User: The standout feature of this site is an arginine on a target helix, with glutamates close by in the chain. The target is a SnoaL-like domain-containing protein, and the binder is an antibody Fv made of VH and VL. Here are the starting sequences.
Target: MTAGAGDAAPATGPGGAQAVDKALRARSAREVFDDHLRLAAEHRFAEDLSRNVSPSCVVLERRGVFRGHAGVGELARLLEEELPGARYAYTNRLVEGRVAFLEWTAQVEGVRVRDGADSFLIEQGWIVAQTIHYTLERVDGGADRPAGP
Starting binder: VH: DVQLQESGPSLVKPSQTLSLTCSVTGDSFAAYPWSWIRKFPGNRLEYMGYVKYDGSTYYNPSLKSRISITRDTSKNQYYLDLNSVTTEDTATYYCANEWGEYWGQGTLVTVSA VL: DIVLTQSPATLSVTPGNSVSLSCRASQSIRRRLHWYQQKSHESPRLLIKYAWRRMSGIPSRFRGRGRGTRFRLSINSVETEDFGMYFCQQRYSKNPTFGGGTKLEIK

The two are predicted to dock like this:
Amino acid sequence: MTAGAGDAAPATGPGGAQAVDKALRARSAREVFDDHLRLAAEHRFAEDLSRNVSPSCVVLERRGVFRGHAGVGELARLLEEELPGARYAYTNRLVEGRVAFLEWTAQVEGVRVRDGADSFLIEQGWIVAQTIHYTLERVDGGADRPAGP
Amino acid sequence: DVQLQESGPSLVKPSQTLSLTCSVTGDSFAAYPWSWIRKFPGNRLEYMGYVKYDGSTYYNPSLKSRISITRDTSKNQYYLDLNSVTTEDTATYYCANEWGEYWGQGTLVTVSA
Amino acid sequence: DIVLTQSPATLSVTPGNSVSLSCRASQSIRRRLHWYQQKSHESPRLLIKYAWRRMSGIPSRFRGRGRGTRFRLSINSVETEDFGMYFCQQRYSKNPTFGGGTKLEIK
Repeated sequence: MTAGAGDAAPATGPGGAQAVDKALRARSAREVFDDHLRLAAEHRFAEDLSRNVSPSCVVLERRGVFRGHAGVGELARLLEEELPGARYAYTNRLVEGRVAFLEWTAQVEGVRVRDGADSFLIEQGWIVAQTIHYTLERVDGGADRPAGP
Repeated sequence: DVQLQESGPSLVKPSQTLSLTCSVTGDSFAAYPWSWIRKFPGNRLEYMGYVKYDGSTYYNPSLKSRISITRDTSKNQYYLDLNSVTTEDTATYYCANEWGEYWGQGTLVTVSA
Repeated sequence: DIVLTQSPATLSVTPGNSVSLSCRASQSIRRRLHWYQQKSHESPRLLIKYAWRRMSGIPSRFRGRGRGTRFRLSINSVETEDFGMYFCQQRYSKNPTFGGGTKLEIK
């Protein structure tokens, strides 16, 4: 249930907010990674940023370097533009020490990714660095392709 | 959890500048471009523009000569200034993130003498 | 600018029946069409992104389809809470535009 995904009724007082943050920073790399994937799959980007992504995070991918929450936000927008409304599948996930690895696929009509791969560096309850690789493939155009201008 | 709240005057005189503030709570201020949208009497919606965390902007060409959208990253606020208003600028003004996922409650601004 | 034409302007329906709302674009916008609901005295609520993807928490009775220039929003078995305005929006061009809306009202 999507309402239940943010189901931690957060502690609301000043002491409660500090306790929640302290608990988040104490999580293992596996806990951070699993929470990140869950929130990403549920399209809960704002919660993912606040819970899992360091304000100084760097993401490296084919377009260059994206920094902080602003950079991650821009990259999320770019991915949505490339794969509008795509459904993602996580096909392999590994965690060892501070490092996580994800393989994924995605498909939307006309475009797919078969080779998605991300690596993550996770420290003190934060994703602090990520790399992303994927190749966009045009799928053989079906009847649903829009007539171009 | 992201919450947005518009604030500002509900009445503005013609030829004046309409100025509104949107306050954003939550940890997402850096991540989104922040937009203004207005709804005219008769239910017509108009996208006005956005500002990004780095201060860069986009404005609807129909408003470009009159509009300014700015932000204050220390307060998690962004602002609309619309110059030289007329009665045709009477509308309910909404702040929202660029993707339309979070909206303020809206504030009615009436432009009349 | 890309013009979105919504039809009908008003759609009267008895709760329990199904309806389909139309949005037509003046040029191809591929699947970059989004649907909003706005009830009286409320802010717009994003229902569907990219023609078909329901937002988290949106009931499955809402279904979007279409690509190119023709799009539809279907509501199966309309419930009393579904009455209100429905707007389509394109985000294909740099200047997003909205359709004129369809009012869904009780018959």
How is this site held at the start, and what kind of evidence do we have?

Reply: The arginine is R77, and VH W99 packs on it. VH CDR-H1 lies along the target's helices near F45, S50 and H69, while VL reaches E80, E81 and the loop at P84 to A86. Residue numbers simply count along each chain. Nothing here is measured: the structures are modelled, and each effect comes from comparing how a structure prediction model scores the interfaces.

User: The first step is one substitution in CDR-H1, VH Y32L. What does it do?

Reply: It is predicted to weaken binding sharply, so the baseline stays as it was. Y32 packs on target F45. With leucine, the model finds no placement it trusts, so no new contacts can be read. A likely reason is the loss of the aromatic ring that faces F45.

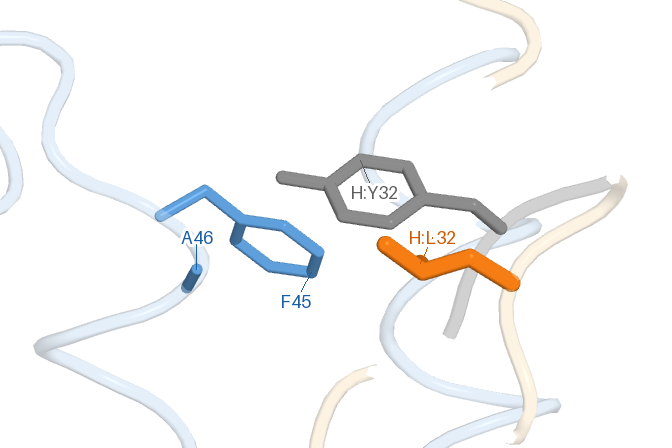
VH Y32L laid onto the earlier design's pose near target F45 and A46, with the old side chain gray, the new one orange and the target's residues blue. Throughout, dashed lines are the polar contacts of just the one model drawn; a bond that most other predictions lack is treated as absent in the text.

User: Now the light chain. What happens with VL R32I, in CDR-L1?

Reply: This substitution is expected to hurt badly, and the baseline is unchanged. R32 packs on target E81 and its side chain hydrogen-bonds to that residue's backbone. The variant has no reliable pose. Isoleucine's side chain cannot hydrogen-bond, which probably explains much of the loss.

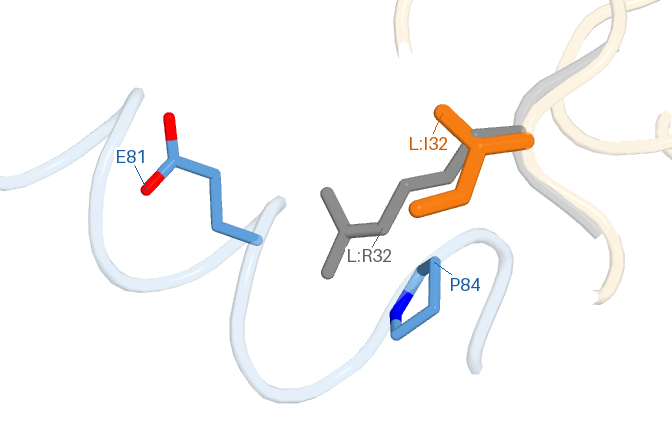
VL R32I laid onto the earlier design's pose, beside target E81 and P84.

User: And VH K52L, in CDR-H2?

Reply: The variant is predicted to bind far more weakly, and K52 stays in the baseline. This lysine makes a salt bridge with target E74, although it also sits near the like-charged R77. The model settles on no dependable arrangement for leucine. Being uncharged, leucine cannot replace the salt bridge, which may be why it does poorly.

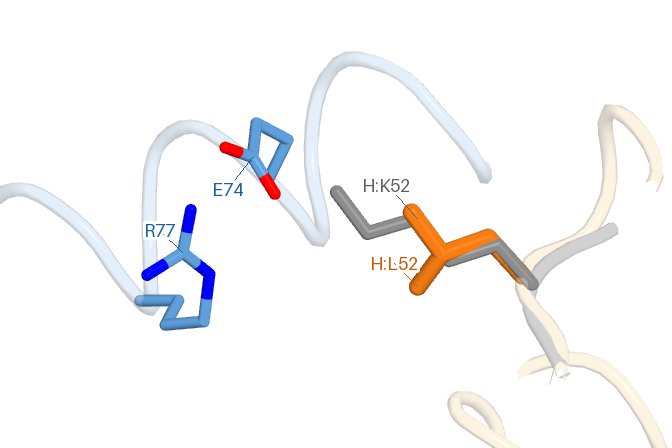
VH K52L laid onto the earlier design's pose, beside target E74 and R77.

User: The next step pairs two substitutions, VH A31L in CDR-H1 and VL Y50L in CDR-L2. How does the pair do?

Reply: Together they are predicted to weaken binding greatly, so neither is kept. A31 packs on target F45, and Y50 packs on E80, P84 and G85. The pair leaves no pose worth reading. Leucine is bulkier than alanine and lacks tyrosine's hydroxyl, but this step cannot say which change matters more.

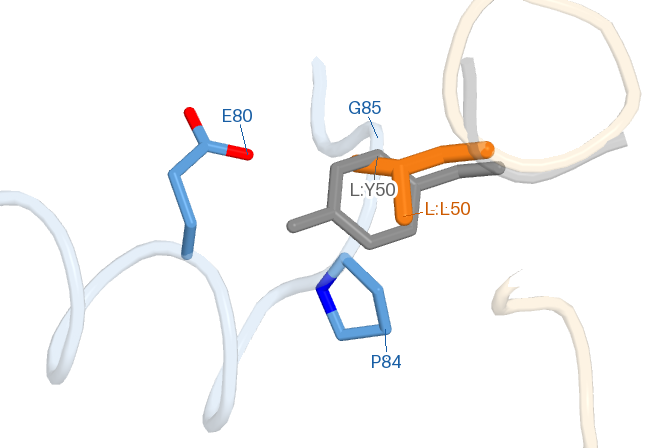
VL Y50L laid onto the earlier design's pose, beside target E80, P84 and G85.

User: Back to VL position 32. What about R32F?

Reply: It is expected to hurt severely, and the baseline keeps R32. The arginine's packing on target E81 and its hydrogen bond to the E81 backbone have no readable replacement, because the variant's placement is too uncertain. Phenylalanine is large and aromatic but, like isoleucine, offers no side-chain hydrogen bond, so polarity seems to matter here.

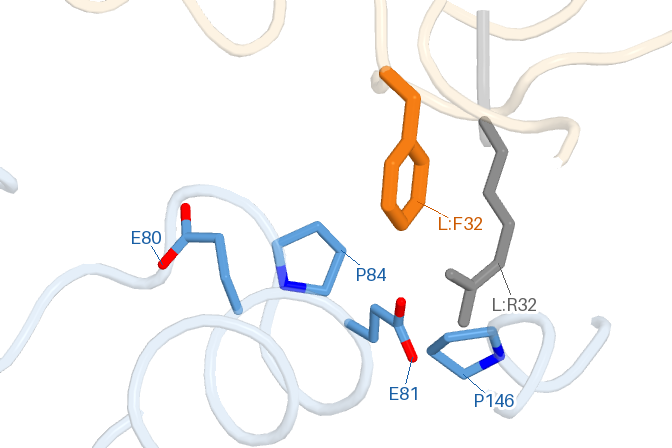
VL R32F beside target E80, E81, P84 and P146.

User: What does VH A31G do on its own?

Reply: It is predicted to weaken binding by a wide margin, and A31 remains. Alanine's small side chain packs on target F45; glycine has none to offer. No trustworthy pose emerges for the variant. The missing methyl group, and perhaps a looser backbone, could account for the loss.

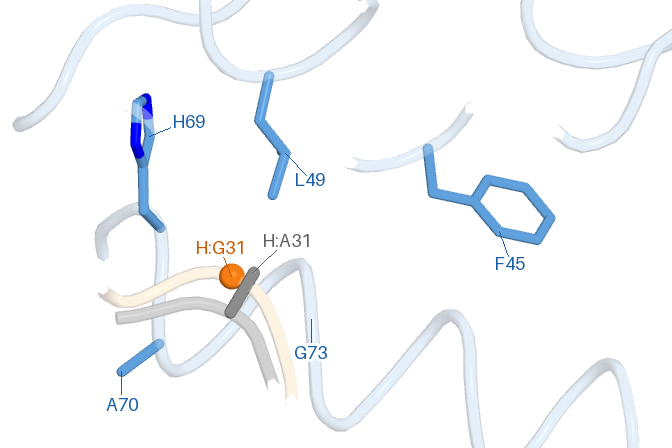
VH A31G beside target F45, L49, H69, A70 and G73.

User: The next step makes three substitutions: VH D27N and A30T in CDR-H1, plus VL R32K. What is the result?

Reply: The trio is predicted to bind much more weakly, so the baseline does not move. D27 packs on target S50, A30 packs on H69, and VL R32 holds E81. All three changes keep some chemical resemblance, yet the model gives no convincing complex. The step does not show which one is responsible, and the contacts do not settle it.

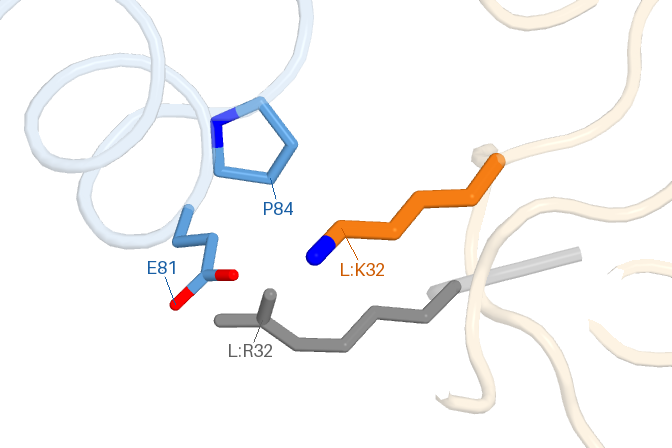
VL R32K beside target E81 and P84.

User: Another triple: VH Y32D, VH Y53E and VL Y50F. How does it fare?

Reply: This combination is expected to hurt heavily, and none of it is carried forward. Y32 packs on target F45, Y53 on A70, and VL Y50 on E80, P84 and G85. No pose is dependable afterward. Putting acids where two aromatic rings meet nonpolar residues is a plausible cause, but Y50F is also in the mix, so its share is unknown.

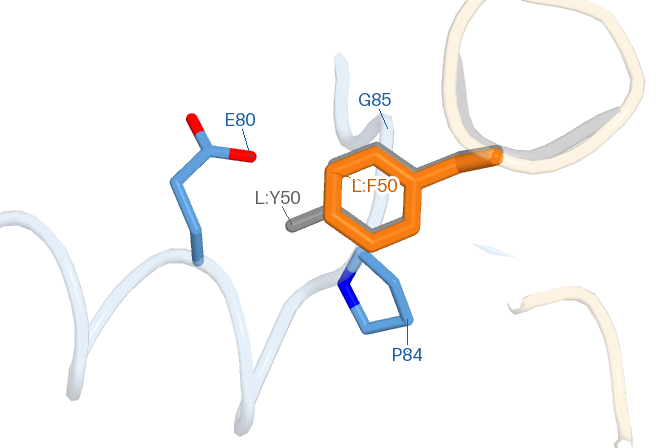
VL Y50F laid onto the earlier design's pose, beside target E80, P84 and G85.

User: What if VH S28T in CDR-H1 is combined with VL R32H?

Reply: The pair is predicted to strengthen binding, and both substitutions enter the baseline. S28 had only a glancing contact with target A46, whereas T28 packs on it. H32 gives up the hydrogen bond to the E81 backbone and packs on P84. The pose shifts: VH A31 gains H69, while VH W99 loses R77, VL R31 loses its salt bridge with E109, and VL R53 loses its hydrogen bond to H43. Threonine's extra methyl may help against A46, but the two effects are not separated here.

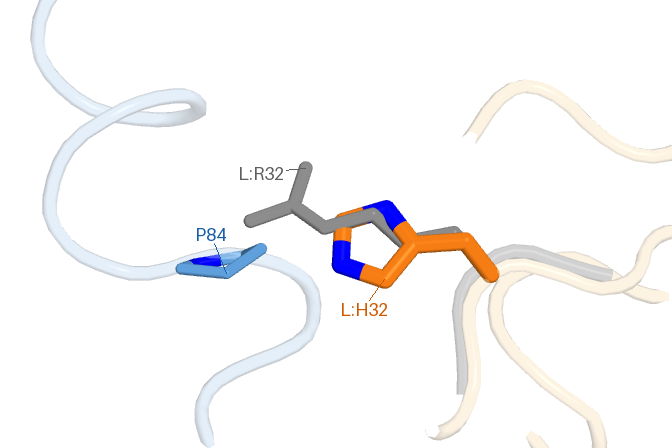
VL R32H beside target P84, with the old binder laid onto the new pose.

User: From that baseline, what do VH Y53F and VL Y50T do together?

Reply: They are predicted to weaken binding strongly, so both tyrosines stay. Y53 packs on target A70. Y50 now hydrogen-bonds to E80 as well as packing on E80, P84 and G85. The variant yields no reliable pose. Threonine keeps a hydroxyl but loses the ring, a likely handicap, though Y53F could contribute too.

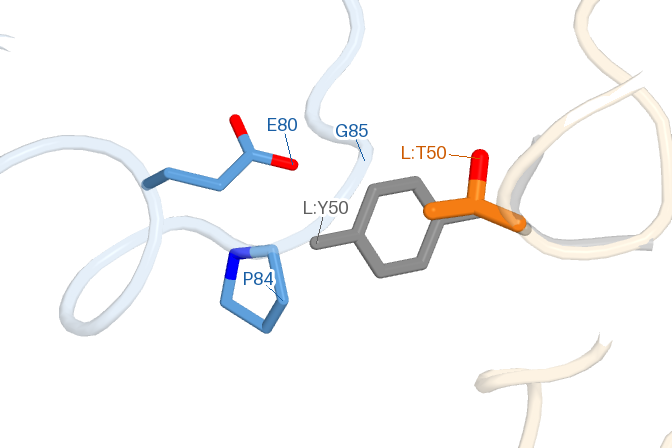
VL Y50T laid onto the earlier design's pose, beside target E80, P84 and G85.

User: Next are two VL substitutions, K49L in the framework and Y50H in CDR-L2. What is their effect?

Reply: The variant is expected to bind far more weakly, and the baseline holds. K49 has no steady contact with the target, while Y50 hydrogen-bonds to E80 and packs on E80, P84 and G85. Again the model commits to no pose. Y50 has more to lose at the interface, but the pair does not isolate it.

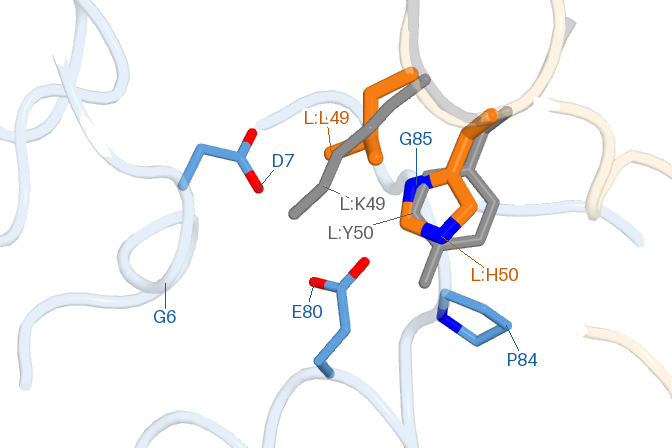
VL Y50H and K49L laid onto the earlier design's pose, beside target G6, D7, E80, P84 and G85.

User: The baseline now has histidine at VL position 32. What does H32R do?

Reply: It is predicted to strengthen binding, so arginine returns to the baseline alongside VH T28. H32 packs on target P84; R32 keeps that packing and adds a side-chain hydrogen bond to the E81 backbone. The pose shifts, and T28 now packs on L49 too. Arginine's longer, charged side chain probably suits the spot next to E81 better.

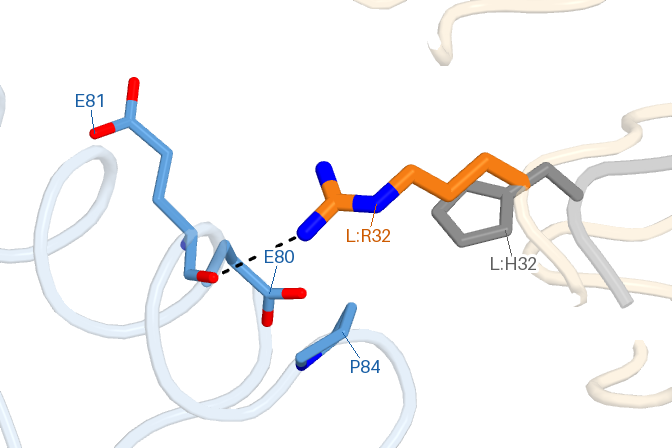
VL H32R beside target E80, E81 and P84.

User: Now three at once: VH P33H in CDR-H1, VL R30K in CDR-L1 and VL P96L in CDR-L3. What happens?

Reply: Together they are predicted to bind more tightly, and all three join the baseline. P33 packs on target R77; H33 keeps that contact and adds a hydrogen bond. Position 30 only grazes E109 before and after, and position 96 has no steady contact either way. VL R53 gains a hydrogen bond to the G85 backbone, while VH K52 loses its salt bridge with E74 and its closeness to R77. Histidine's polar ring may explain part of the gain, but the step does not prove it.

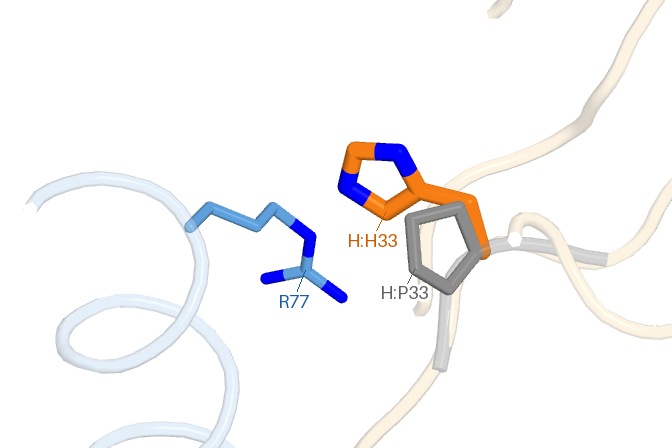
VH P33H beside target R77.

User: On that baseline, what does VL Y50V do alone?

Reply: It is predicted to weaken binding sharply, and Y50 stays. Here the model does show new contacts: V50 still packs on target G85, but the hydrogen bond to E80 and the packing on E80 and P84 are gone, and the pose shifts. Valine is small and nonpolar, so it likely cannot do tyrosine's double job.

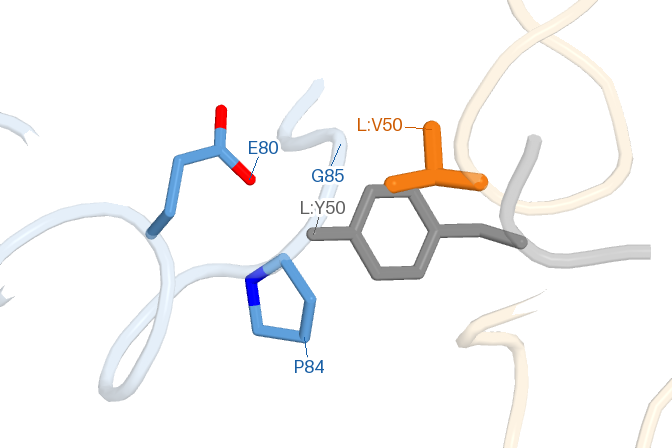
VL Y50V beside target E80, P84 and G85.

User: So which design comes out on top, and what does it teach about this target?

Reply: The best is the baseline left by VH P33H with VL R30K and P96L. It also carries VH S28T, and VL R32 is back to its starting residue. It is predicted to bind far more tightly than the start.
Final binder: VH: DVQLQESGPSLVKPSQTLSLTCSVTGDTFAAYHWSWIRKFPGNRLEYMGYVKYDGSTYYNPSLKSRISITRDTSKNQYYLDLNSVTTEDTATYYCANEWGEYWGQGTLVTVSA VL: DIVLTQSPATLSVTPGNSVSLSCRASQSIKRRLHWYQQKSHESPRLLIKYAWRRMSGIPSRFRGRGRGTRFRLSINSVETEDFGMYFCQQRYSKNLTFGGGTKLEIK

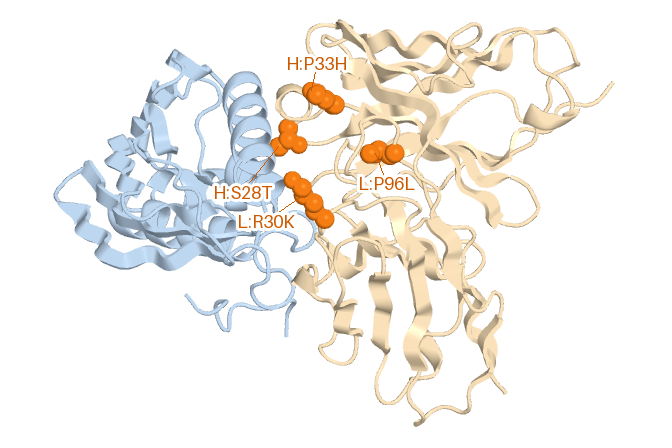
The whole final complex, with the target pale blue, the binder pale orange and the side chains that differ from the start as orange spheres.

User: What does this target want from a binder?

Reply: The predictions favor a CDR-H1 that fits closely along the helices. VH Y32 should stay aromatic: it packs on target F45 and A46, and leucine alone is costly. VH A31 should stay small but not vanish, since glycine alone hurts and leucine fails in a pair. Threonine at VH 28 suits the nonpolar patch of A46 and L49, though it was never tested alone.

R77 favors partners that are acidic, polar or aromatic: in the final model VH E98 makes a salt bridge with it, H33 hydrogen-bonds to it and W99 packs on it. The credit for H33 remains shared.

On the VL side, position 32 wants arginine, which reaches E81 and P84. Isoleucine and phenylalanine each fail alone, and histidine is predicted to be weaker than arginine. Position 50 wants tyrosine, which pairs a ring with a hydrogen bond to E80. Valine fails alone; leucine, phenylalanine, threonine and histidine fail only in combinations, so their verdicts are less certain.

VH K52 is a caution. Leucine there hurts the starting design, yet a later gain comes even as the lysine's salt bridge disappears, so that contact may not be essential. Above all, the predictions advise against trading the polar groups that face E80 and E81 for purely nonpolar ones.